Tuning a minibinder against a bacterial DUF3047 domain-containing protein

Target sequence: MPLARWSTDSAEIVERIAFRLRAEAPANSRLLLWARHGRSVLLHLTSLRVSIRNGWLLANLLVETEPTGRRLLQFVLYLGDDGDSDGTRAGATIHTDSREGGQLVQLWGEDLQRAVWDGVLDIVEGSLHLAESRHRGLPLSLLGFSCSGNQLHVDIQAGEGA

Starting binder: MEEEEGRGRRFKKFKPEFLAERLESLVEFVSDLKDEDDEDKKEEKEAVKQTLKNIYDELKELNASPEEYEEMEEVFKSFIKELKEILNR

Here is the predicted structure of the unmutated complex.
Amino acid sequence: MPLARWSTDSAEIVERIAFRLRAEAPANSRLLLWARHGRSVLLHLTSLRVSIRNGWLLANLLVETEPTGRRLLQFVLYLGDDGDSDGTRAGATIHTDSREGGQLVQLWGEDLQRAVWDGVLDIVEGSLHLAESRHRGLPLSLLGFSCSGNQLHVDIQAGEGA
Amino acid sequence: MEEEEGRGRRFKKFKPEFLAERLESLVEFVSDLKDEDDEDKKEEKEAVKQTLKNIYDELKELNASPEEYEEMEEVFKSFIKELKEILNR
Repeated sequence: MPLARWSTDSAEIVERIAFRLRAEAPANSRLLLWARHGRSVLLHLTSLRVSIRNGWLLANLLVETEPTGRRLLQFVLYLGDDGDSDGTRAGATIHTDSREGGQLVQLWGEDLQRAVWDGVLDIVEGSLHLAESRHRGLPLSLLGFSCSGNQLHVDIQAGEGA
Repeated sequence: MEEEEGRGRRFKKFKPEFLAERLESLVEFVSDLKDEDDEDKKEEKEAVKQTLKNIYDELKELNASPEEYEEMEEVFKSFIKELKEILNR
């Protein structure tokens, strides 16, 4: 069904997420300041780990704030497996401890989640660009992406979309 | 991004698999920790323990079918035991 499938492992995903997280940091690399929140959060970027399961992508990251101290955030994305044509519509959630972590998620959740998603979407966009370079002017579009076999898969089709 | 999919709804049929995946990823995370500083090691262990408590609390609130949980219960017991051994080293 797809014209091409591109697959990548957790190492590339970690690299893309870390790139997005660093793009939000000030010059003193260990702090992430989101001006709209008026607060800072310290990200332990070397702690970032990605686990890929059938249908799921999970990222674990240690963060610190003054109100909560050091906490582990789990970003959980349901992307579907090879049989899930709707993997691109999967939602994502952030999980941590039951009380103090909730404040962290309320303050920083949207910004952090966006960086994680943007890291994944960078891979999707890159896969489409590689397919375009190899199929010489053939119109291509994203069919979907999913997780199976410890890999993220990006499926590309001909002639769909604008 | 929010804790719930789409229009603020949660898909309860995902909860057992969801918690198992979180727990497995936590075991992998802890197994990868190379901690030479005792103080950093303590802070990291405490952060992991807080997440484990969250998973455990959510597990107690699940109302999934017995078939889904029987298999998951054995997996959960094994991972929790492994985590405790690592965290107490």

All structures and binding effects here are computed rather than measured, and they could be mistaken.

The first round makes p.Phe14Tyr/p.Asp32Ile in the binder's helix 2. Phe14 rests on the target's Trp56 and Tyr78, and Asp32 forms a salt bridge with target Arg49. Once both changes are made, the predicted interaction is severely undermined, so the starting binder remains the working design. No reliable pose emerges. Losing the salt bridge could matter, but the two effects can't be separated.

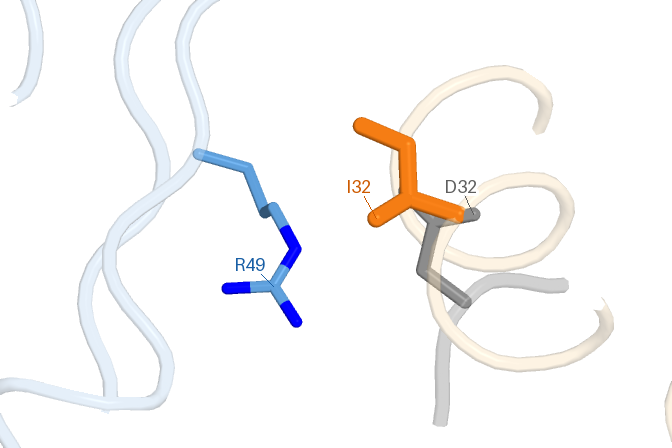
Position 32 with p.Asp32Ile beside target Arg49, with the old side chain gray, the new one orange and target residues blue. Throughout, dashed lines are the polar contacts of just the one model drawn; only those that persist from model to model count as bonds in the text.

Next is p.Met1Gln/p.Glu5Leu, at the N-terminus and in helix 1, where neither residue touches the target steadily. Afterward, the binder is predicted to hold on far more loosely, and the pair is dropped. The model finds no convincing placement, which the original contacts don't explain.

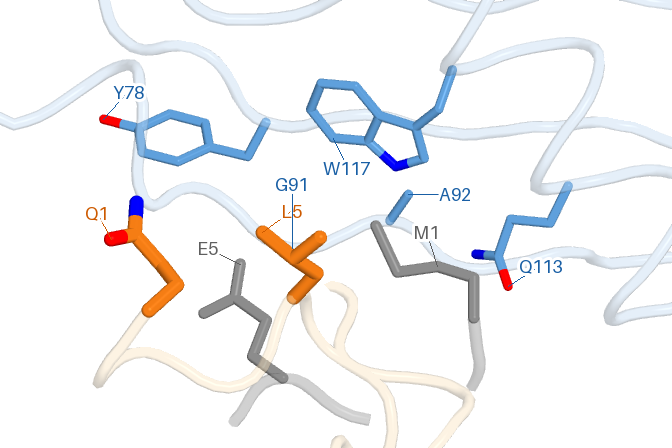
The p.Met1Gln/p.Glu5Leu variant laid onto the earlier pose, with target Tyr78, Gly91, Ala92, Gln113 and Trp117.

Round three tries p.Phe14Arg/p.Phe18Leu in helix 2. Both phenylalanines lie against target Trp56, with Phe14 also reaching Tyr78 and Phe18 reaching Val76 and His95. Here's the deal with this variant: it is predicted to bind better, and it becomes the working design. Leu18 keeps the Trp56 and Val76 contacts, while Arg14 has no steady partner in this model. Leucine may fit that hydrophobic patch more comfortably, though neither change can take the credit alone.

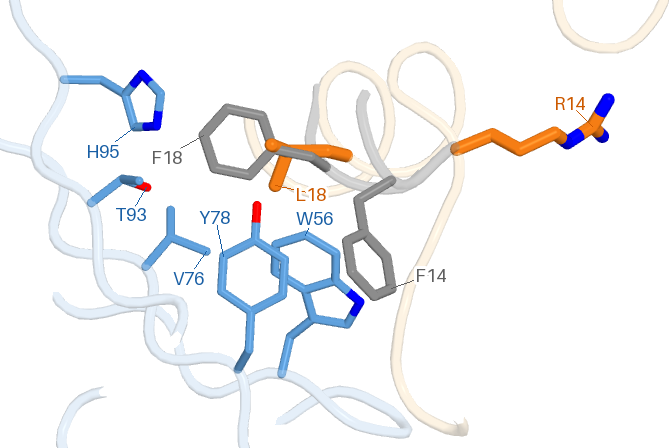
The p.Phe14Arg/p.Phe18Leu changes with target Trp56, Val76, Tyr78, Thr93 and His95.

In helix 3, p.Ala47Asn replaces an alanine that sits against target Arg71. This variant is the weaker binder in the prediction and is set aside. Asn47 touches target Leu62 instead, the pose shifts, and the binder's Gln50, Thr51 and Asn54 each lose a contact. The helix probably lies too close here for a larger, polar side chain.

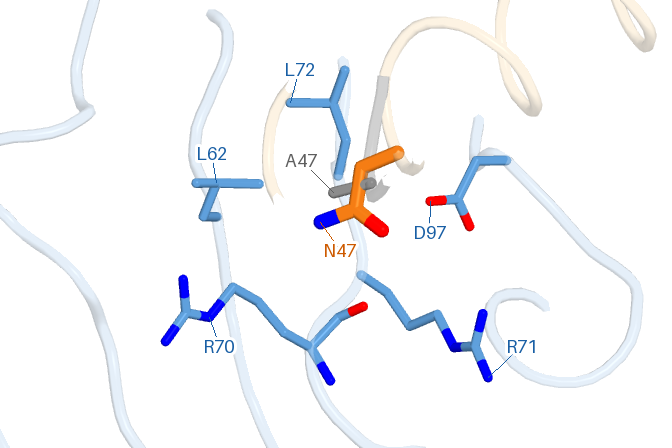
The p.Ala47Asn change among target Leu62, Arg70, Arg71, Leu72 and Asp97.

On the same helix, p.Glu44Ala removes a glutamate that leans on target Leu62. Relative to the working design, it strengthens the predicted association and is carried forward. Ala44 only grazes Leu62 and Arg70, while binder Gln50 trades a hydrogen bond to target Arg71 for contact with Asp97. The likely benefit is that a carboxylate no longer has to shed water against a greasy leucine.

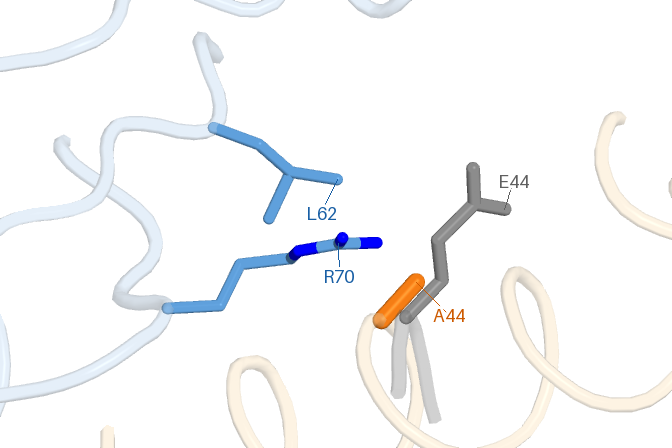
The p.Glu44Ala change near target Leu62 and Arg70.

Round six makes p.Lys81Gly in helix 4, where the lysine has no steady target contact. With it, the modelled interaction is essentially preserved, and the working design stays as it is. Gly81 makes no contact either, which fits a position outside the interface.

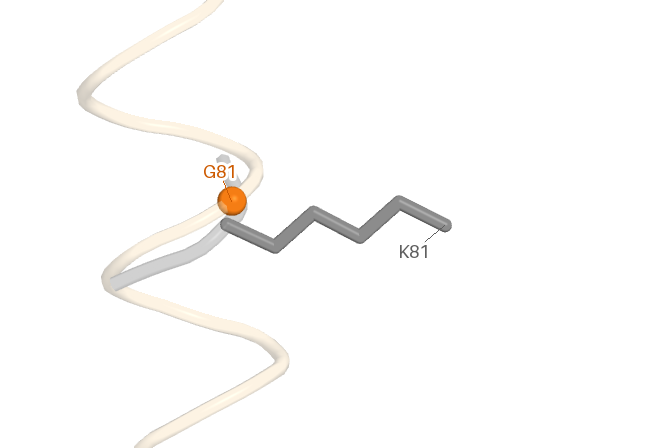
The p.Lys81Gly change, with no target residue close enough to draw.

Then comes p.Glu17Asn/p.Glu85Asp, in helices 2 and 4, replacing glutamates that lack steady target partners. After these changes, the binder is expected to grip more loosely, so they are not kept. The new residues also lack partners, and the pose shifts, with binder Glu21 and Ser25 gaining contacts. That doesn't explain the loss, though asparagine and aspartate both support helices less well than glutamate.

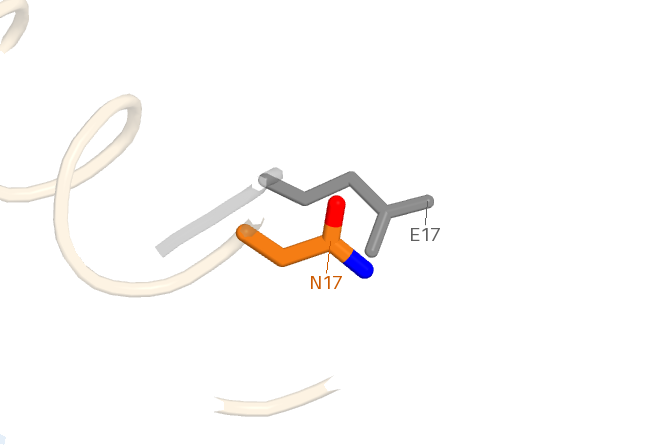
The p.Glu17Asn change, with no target residue within drawing range.

Back in helix 4, p.Pro66Asp swaps out a proline with no lasting target contact. The upshot is a variant predicted to bind about the same, and it isn't adopted. Asp66 stays clear of the target. Binder Phe11 picks up contacts around target Tyr78, with no evident net benefit.

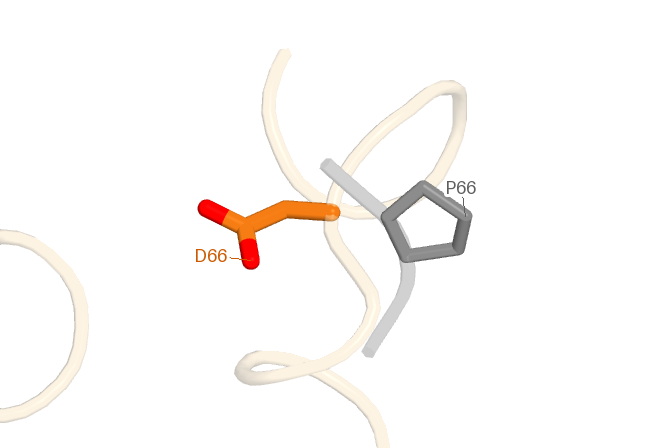
The p.Pro66Asp change, with no target residue near enough to show.

Round nine makes p.Glu21Asp, shortening a helix 2 side chain that rests against target Arg53. This variant is the stronger predicted binder and becomes the working design. Asp21 forms a salt bridge with Arg53 and a hydrogen bond to target Trp56, packing against both. Binder Phe11 and Glu17 also gain contacts, although a few others fade. The shorter reach seems to place the carboxylate where it can serve both partners.

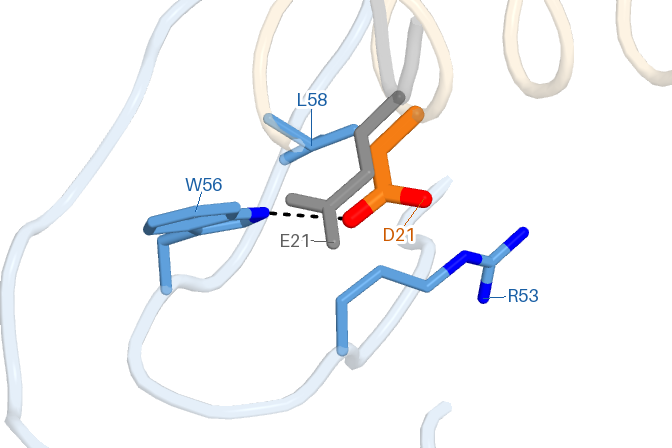
The p.Glu21Asp change with target Arg53, Trp56 and Leu58.

Next, p.Phe29Trp/p.Lys77Ser alters helices 2 and 4. Phe29 nestles among target Ser47, Arg49, Asn60, Leu62 and Leu72, while Lys77 has no steady contact. Relative to the working design, the pair weakens the computed association and is discarded. Trp29 keeps most of those neighbors and hydrogen-bonds to the Ser47 backbone, but binder Ser25 and Thr51 lose hydrogen bonds and Asp40 loses its salt bridge to target Arg30. The bigger ring may nudge the helices out of place, though Ser77 could contribute too.

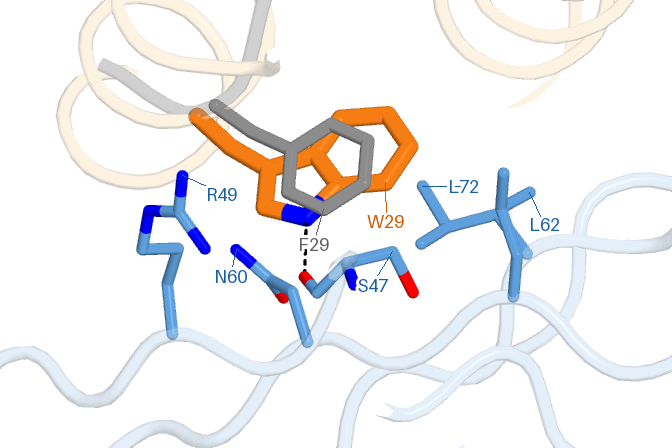
The p.Phe29Trp change among target Ser47, Arg49, Asn60, Leu62 and Leu72.

In helix 2, p.Leu26Asn replaces a leucine that merely brushes target Asn60, Leu72 and Gln74. Once it is made, the predicted interaction is badly undermined, so the leucine stays. Asn26 brushes the same residues, but binder Leu18, Ser25 and Ala47 all lose contacts. Leu26 plausibly supports the binder's own hydrophobic packing, a job that suits a polar amide poorly.

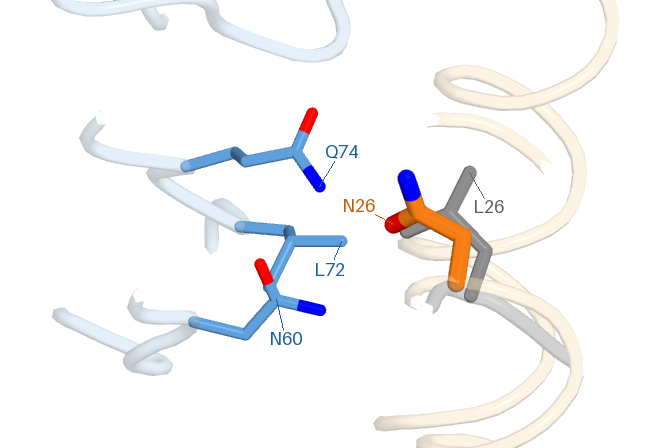
The p.Leu26Asn change near target Asn60, Leu72 and Gln74.

Round twelve tries p.Glu28Asp in helix 2, where the glutamate hydrogen-bonds to target Ser51 and pairs with Arg53. After the change, the binder is modelled to hold on about as tightly, and the working design keeps Glu28. Asp28 loses both bonds and hardly reaches Arg53. Perhaps they are dispensable because binder Asp21 and Glu24 already engage that arginine.

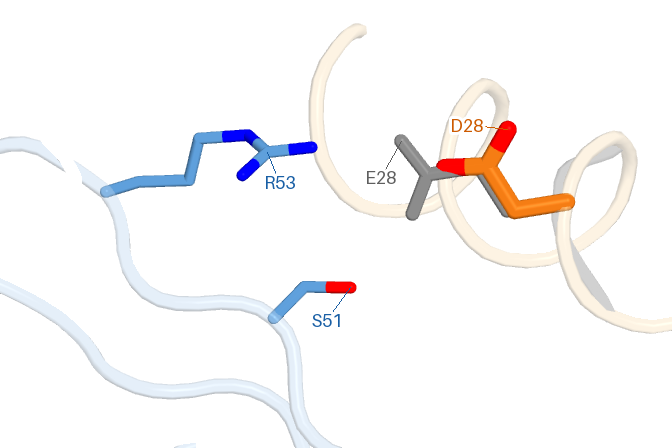
The p.Glu28Asp change beside target Ser51 and Arg53.

In helix 3, p.Gln50Glu puts a charge on a residue that just skims target Asp97. As for this variant, it is predicted to bind about the same and is left behind. Glu50 only skims target Thr96, Asp97 and Ser98, probably staying wet enough for water to screen the like charges.

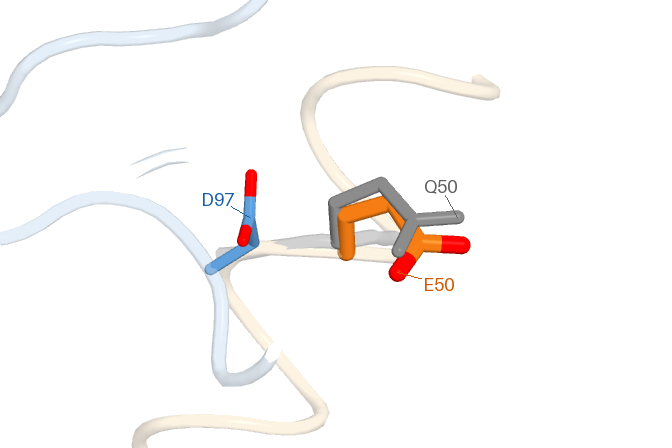
The p.Gln50Glu change near target Asp97.

Returning to helix 2, p.Arg14His replaces an arginine that, in the current working design, lies on target Trp56 and hydrogen-bonds to the backbone of target Asn54. The variant is computed to be neither stronger nor weaker, so Arg14 remains. His14 keeps the Trp56 contact without the hydrogen bond, suggesting that this bond adds little.

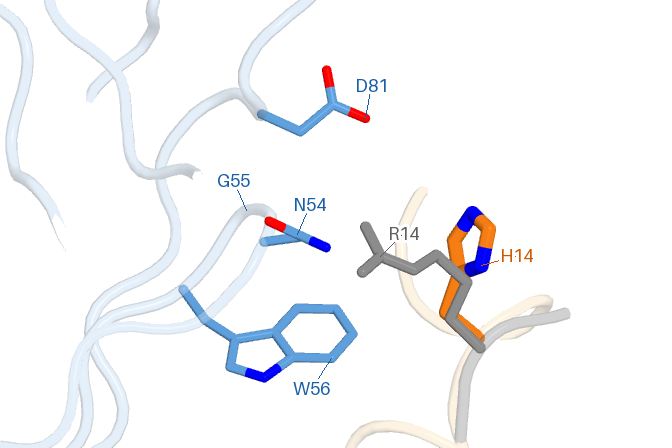
The p.Arg14His change with target Asn54, Gly55, Trp56 and Asp81.

One turn along, p.Leu18Thr replaces a leucine now packed against target Trp56, Val76 and Tyr78. Relative to the working design, it greatly weakens the predicted association and is rejected. Thr18 scarcely touches Trp56, the pose shifts, and binder Arg14 loses its contacts. Threonine is probably too short and polar to cover a patch that leucine and phenylalanine both reach.

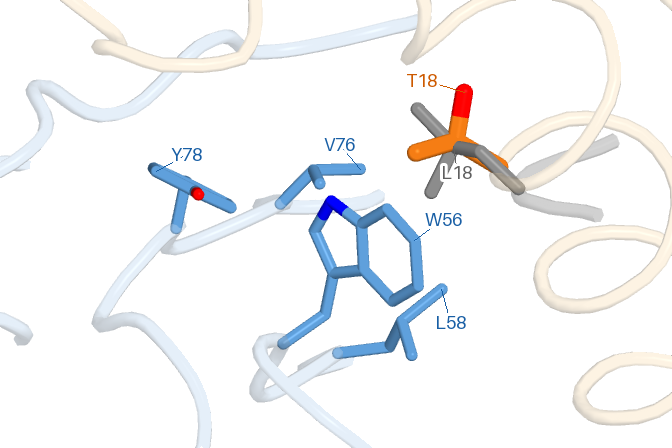
The p.Leu18Thr change with target Trp56, Leu58, Val76 and Tyr78.

The best design overall therefore carries p.Phe14Arg/p.Phe18Leu/p.Glu21Asp/p.Glu44Ala. It is predicted to bind far better than the starting binder, with a confidently modelled interface.

Final binder: MEEEEGRGRRFKKRKPELLADRLESLVEFVSDLKDEDDEDKKEAKEAVKQTLKNIYDELKELNASPEEYEEMEEVFKSFIKELKEILNR

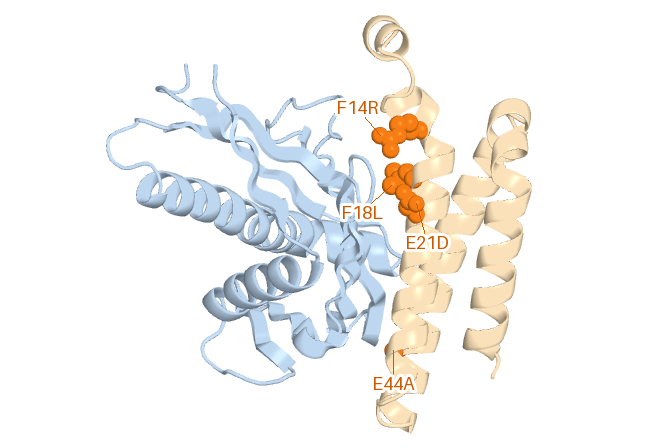
The whole final complex, with the target pale blue, the binder pale orange and the side chains that differ from the start as orange spheres.

So what does this target want? The predictions favor helices 2 and 3 laid across its strands, with hydrophobic anchors at two spots: binder Leu18 on target Trp56, Val76 and Tyr78, and binder Phe29 beside target Leu62 and Leu72. They also favor a short acid at binder position 21, linking target Arg53 and Trp56, leucine at 26, and alanines at 44 and 47. Position 14 accepts arginine or histidine against Trp56.

Around that core, the final model pairs binder Asp32 with target Arg49, and binder Asp40 and Glu43 with target Arg70. Binder Arg22 and Ser25 hydrogen-bond to target Gln74, and binder Thr51 to the backbone of target Leu72. None of these is tested in isolation. Binder positions 28, 50, 66 and 81 tolerate the changes tried.

The predictions argue against small polar residues at binder positions 18 and 26, a glutamate at 44 pressed against target Leu62, and extra polar bulk at 47. Tryptophan at 29 and loss of the acid at 32 are also suspect, though each is seen only alongside another change.